# Side-chain replacements in a minibinder against an AbiEii/AbiGii toxin

The site on this bacterial nucleotidyl transferase, an AbiEii/AbiGii toxin family protein, posed a problem of mixed chemistry. Aromatic rings lay among acidic and basic side chains, so a binder had to cover nonpolar surface without leaving buried polar groups unpaired.

Target sequence: MQILTKLQEEMLKIFGSTQESNLFHLTGGTALAAFYLRHRLSKDLDFFTGEEEIIGYFGERLKGNLEAIGIKTQTIRKFKSFFEILASKEEMNVPIHIALDSPFRFEEPQETSFGVRVDSLMDIATNKLLTVFGRFEPRDFVDVFFLIKEKFSMEQLIEKSKLKDPGLDEYYLAIAFHRAKELPDDISKFPVTMVKPFDIKEMKDYFVSQALSILDKAKEKGK

Starting binder, 63 residues: MVLKFVKKYKEIVEKNKGKDEEEILEILIKTPEFSEYRKFYKKKKGKIDKRFLKRFLARFLFF

All structures and binding effects described here were computed, and none was measured. Each candidate carried two binder replacements, chosen by a script, and was compared with the running best, initially the starting design.

## The N-terminus and charged positions

M1F+R51N was predicted to leave binding about unchanged. Phenylalanine lay against target Y172 as methionine had, suggesting that either nonpolar side chain suited this spot. Neither residue at binder position 51 made a persistent contact. The candidate was not kept.

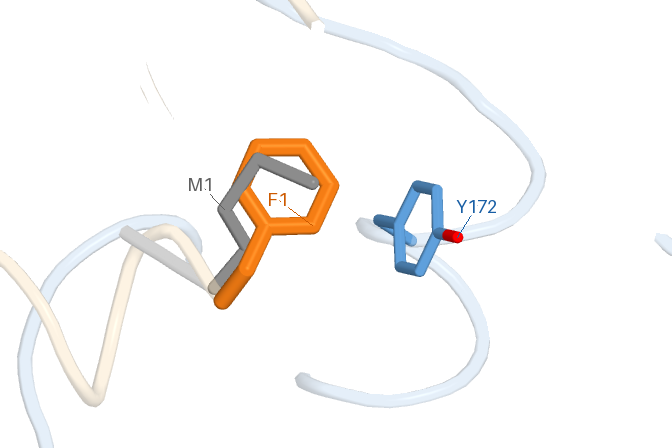
M1F beside target Y172, with the old side chain in gray, the new one in orange and target residues in blue. These views use one predicted model apiece and draw its polar contacts as dashes; the text counts only contacts that most of the models share.

K17H+R59D was predicted to weaken binding greatly and was discarded. Binder R59, in helix 4, had formed a salt bridge with target D165, hydrogen-bonded to S102 and N127, and rested against L130 and T131. The short aspartate only grazed the target and brought negative charge to a region containing D165. This was the likelier cause, since loop position 17 made no lasting contact before or after.

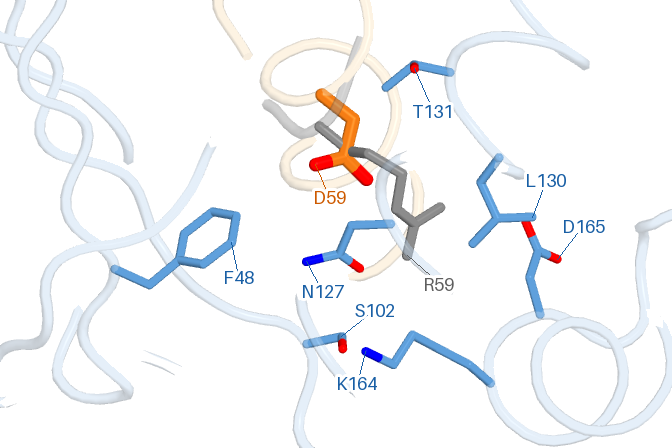
R59D with target F48, S102, N127, L130, T131, K164 and D165.

E21K+K44R was expected to be a much weaker binder and was also dropped. Binder E21, in helix 2, had hydrogen-bonded to target S81 and the backbone of K80 and S81, while binder K44 had paired with target D169. The candidate could not be placed reliably, so its contacts were unknown. Arginine preserved the charge, whereas lysine could not accept hydrogen bonds as glutamate could, making E21K the stronger suspect.

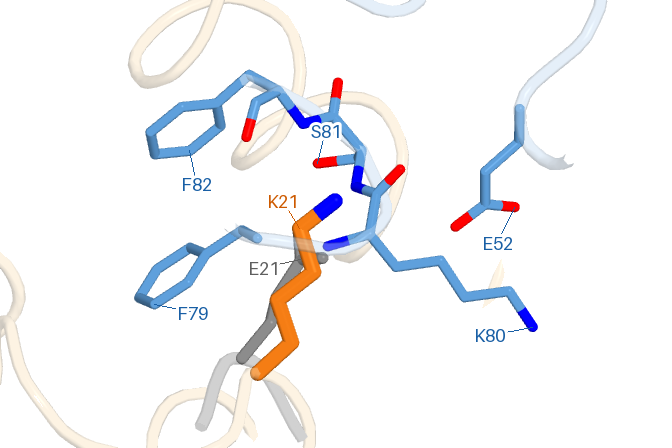
E21K laid onto the earlier design's pose, with target E52, F79, K80, S81 and F82.

For L3V+K54Y, predicted affinity was far lower, and the running best stood. Valine retained leucine's contact with target R135 and added G134. Tyrosine exchanged a salt bridge with target E52 for contact with F82, and binder A58 and R59 lost contacts with target F48 and T131, respectively. The bulky ring may have shifted helix 4, although neither replacement was isolated.

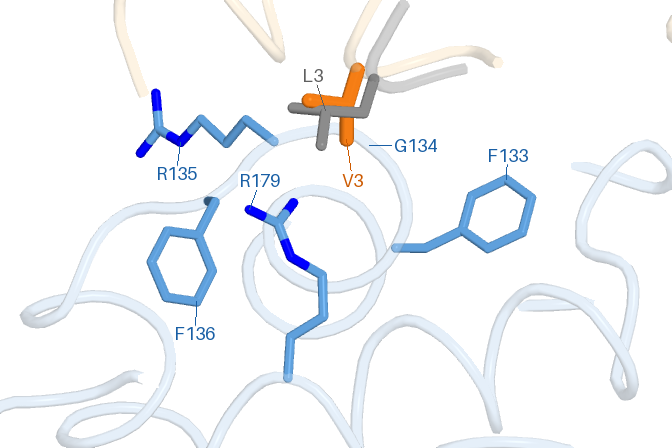
L3V with target F133, G134, R135, F136 and R179.

## Helix 4 and the C-terminus

V13P+F63L was predicted to weaken binding and was rejected. Leucine occupied much of the terminal phenylalanine's site, including target T27, G28, F48 and N127, but no longer reached I124 or T131. Proline kept little of valine's contact with target R77, and binder R59 lost its hydrogen bonds. Because proline lacks a backbone NH, distortion of helix 1 was a plausible cause.

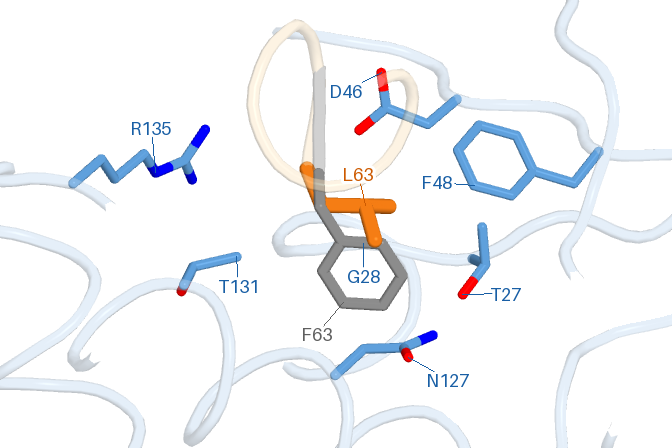
F63L with target T27, G28, D46, F48, N127, T131 and R135.

I24F+R59Y was predicted to be harmless, though it offered no gain and was not retained. Binder position 24 stayed against target F79. Tyrosine gave up arginine's salt bridge and its hydrogen bonds to target S102 and N127, but covered F48, N127 and T131 and made a backbone hydrogen bond to R135. Set beside R59D, this suggested that a large side chain at position 59 could serve without a positive charge.

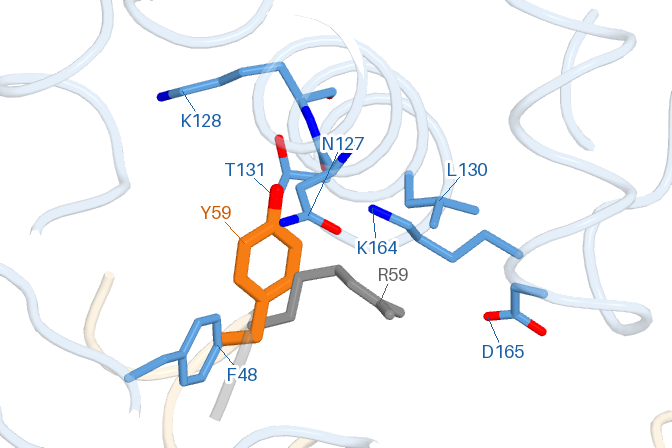
R59Y with target F48, N127, K128, L130, T131, K164 and D165.

D20Y+F56R was expected to reduce affinity and was set aside. Tyrosine lost aspartate's faint contact with target F79. Arginine formed a salt bridge with target D165, which phenylalanine had only brushed, but binder K44 lost its bridge to D169 and binder R59 its hydrogen bond to S102. The new ion pair thus came at an apparent cost to existing ones and to nearby polar contacts.

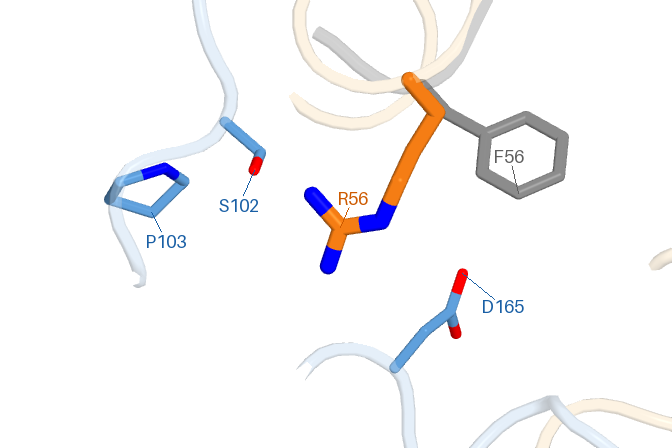
F56R with target S102, P103 and D165.

E21N+F62M was predicted to be very harmful and went no further. It removed both the charge of binder E21 and the ring of binder F62, which had sat against target F82, E84, H97 and A99. No dependable binding arrangement emerged. Either loss could have been responsible, but both candidates that replaced E21 had now lacked a defined pose.

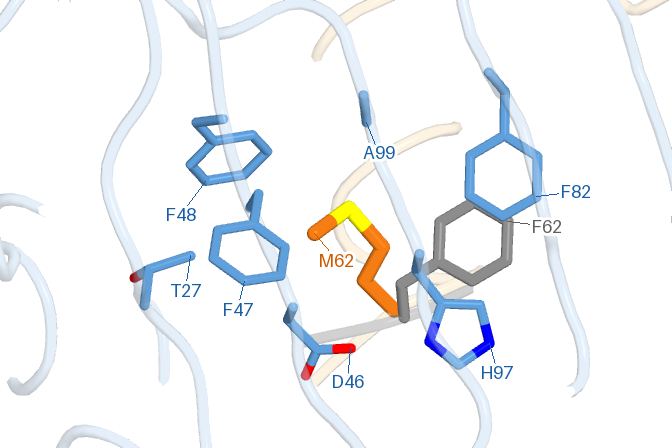
F62M with target T27, D46, F47, F48, F82, H97 and A99.

K4E+F60M was predicted to strengthen binding and became the running best. Methionine kept phenylalanine's contacts with target T131 and G134 and its backbone hydrogen bond to R135, while binder position 4 had no stable partner in either form. Binder A58 and F63 both lost contact with target F48. The contacts did not explain the gain.

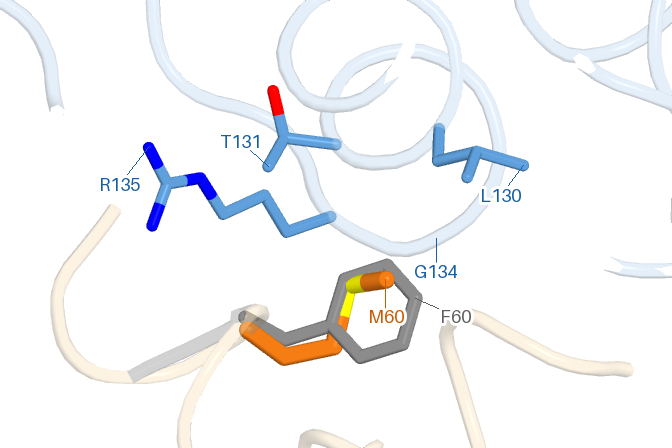
F60M with target L130, T131, G134 and R135.

## The edge near target R77 to F82, and the binder's tail

Y9K+D20M was expected to reduce affinity sharply and was not adopted. Binder Y9 had lightly touched target F79 and F82, and binder D20 had only skimmed F79, yet the candidate had no trustworthy pose. Such slight contacts hardly accounted for this. Y9 may have supported the binder's fold, or a large residue at position 20 may have been unsuitable.

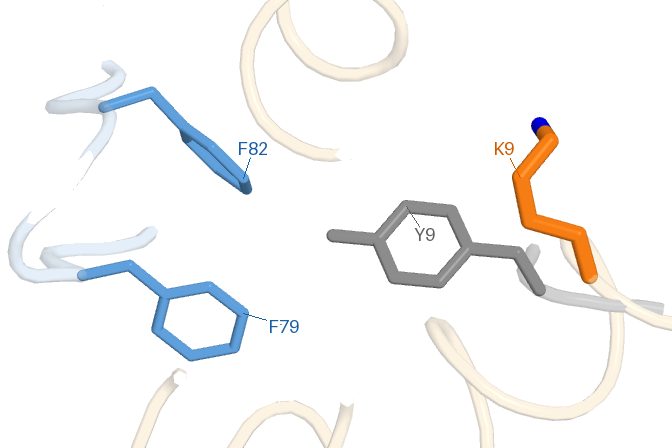
Y9K laid onto the earlier design's pose, with target F79 and F82.

With E14M+D20A, predicted affinity was essentially the same, and the running best remained. Methionine abandoned the salt bridge from binder E14 to target R77, and alanine grazed target F79 as aspartate had. Neither acidic group appeared necessary, perhaps because water competes well for charges at an interface's edge.

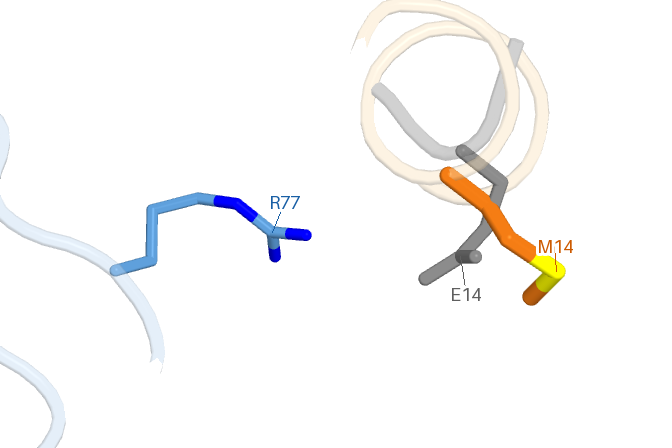
E14M with target R77.

I24V+K54E was predicted to have little effect and was not carried forward. Valine made firmer contact with target F79 than isoleucine did in the running best. Glutamate still touched target S81 but replaced the salt bridge to E52 with a nearby like charge. This tolerance suggested that losing the bridge alone had not caused the earlier drop with L3V+K54Y.

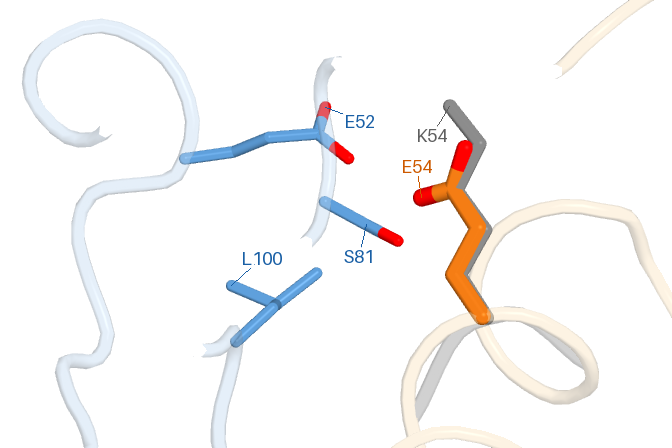
K54E with target E52, S81 and L100.

D20S+F63S was expected to bind about as well as the running best, which it did not displace. Position 20 remained marginal to target F79. At the C-terminus, serine lost the ring's contacts with target T27, G28, I124, N127 and K128, keeping only the backbone hydrogen bond to R135. New contacts from binder M60 to target L130 and binder F62 to target A99 may have compensated. The ring seemed dispensable here, pointing further to proline as the problem in V13P+F63L.

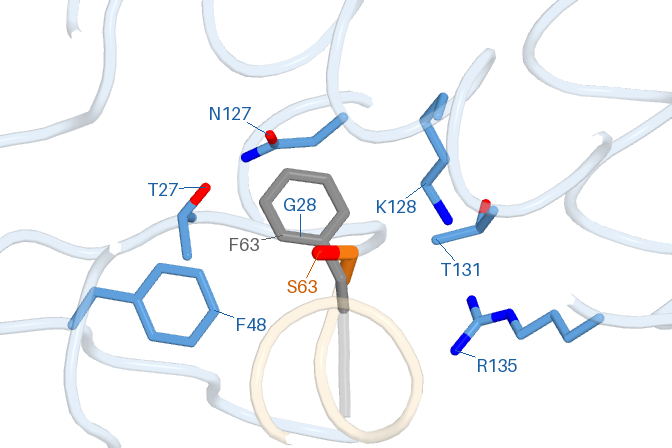
F63S with target T27, G28, F48, N127, K128, T131 and R135.

## Contacts with the target's loops

L3Q+V13L was expected to enhance affinity and became the running best. Leucine at binder position 3 had merely rested against target R135 and R179. Glutamine hydrogen-bonded to R179 and to the backbone of target V132, F133 and R135, as an amide can both donate and accept. The longer leucine at position 13 kept target R77 and also reached F79, and binder K10 gained a salt bridge with target E137. Either replacement could have contributed.

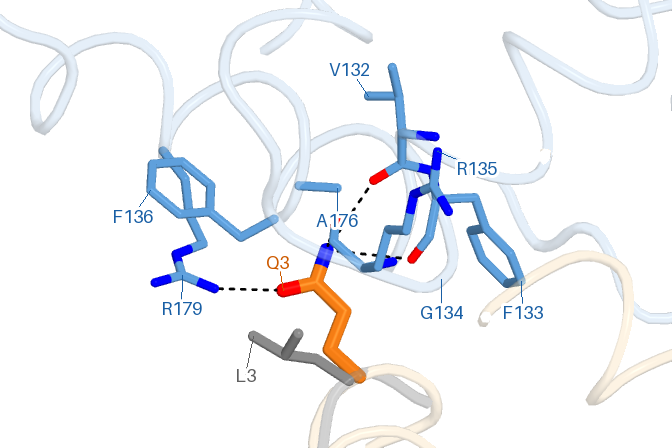
L3Q with target V132, F133, G134, R135, F136, A176 and R179.

G46I+R55Y was predicted to be helpful, and both replacements were kept. Isoleucine gave a binder loop a nonpolar contact with target P166, where glycine had offered none. Tyrosine covered target L100 to P103 as arginine had, without the hydrogen bond to the D101 backbone. Binder F40 gained contact with target F133, while binder R59 lost its bridge to D165. Added nonpolar contact may have outweighed these polar losses.

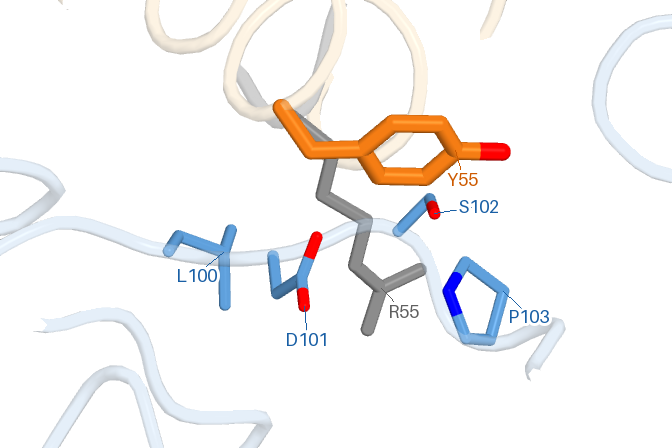
R55Y with target L100, D101, S102 and P103.

## What the target wants from a binder

The best design carried L3Q+K4E+V13L+G46I+R55Y+F60M. Its predicted affinity was far higher than that of the start, and its interface was modelled with confidence.

Final sequence: MVQEFVKKYKEILEKNKGKDEEEILEILIKTPEFSEYRKFYKKKKIKIDKRFLKYFLARMLFF

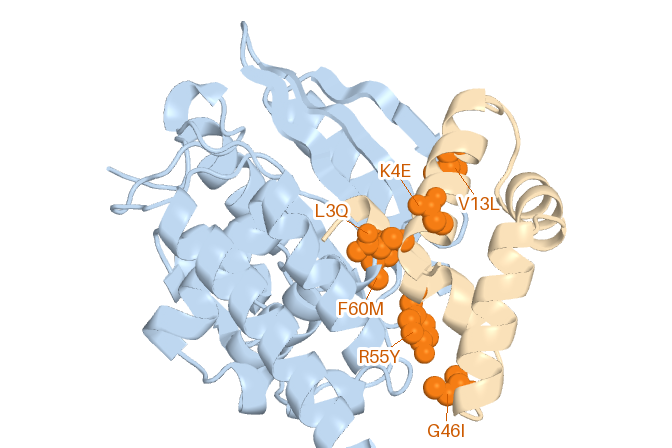
The final complex, with the target in pale blue, the binder in pale orange and side chains that differ from the start as orange spheres.

Because replacements came in pairs, the preferences at single positions were inferences. Binder helix 4 carried much of the interface. There the predictions favored tyrosine at 55 over target L100 to P103, a large side chain such as arginine or tyrosine at 59 beside target N127 and T131, and methionine at 60 against target G134. They also supported retaining F62 near target F82 and H97.

Elsewhere, they favored glutamine at 3 for the target backbone around F133, leucine at 13 for target R77 and F79, isoleucine at 46 for target P166, and glutamate at 21 for target K80 and S81. Binder Y9 appeared worth preserving, and K4E accompanied a gain without a contact to explain it. Binder F40, Y41 and K44 engaged target D165 to Y172, although their importance was not isolated.

The salt bridges from binder positions 14 and 54 and the ring at 63 appeared optional. The predictions argued against aspartate at 59, proline at 13 and replacement of E21 and, less certainly, against valine at 3, bulky residues at 20 or 54, and arginine at 56.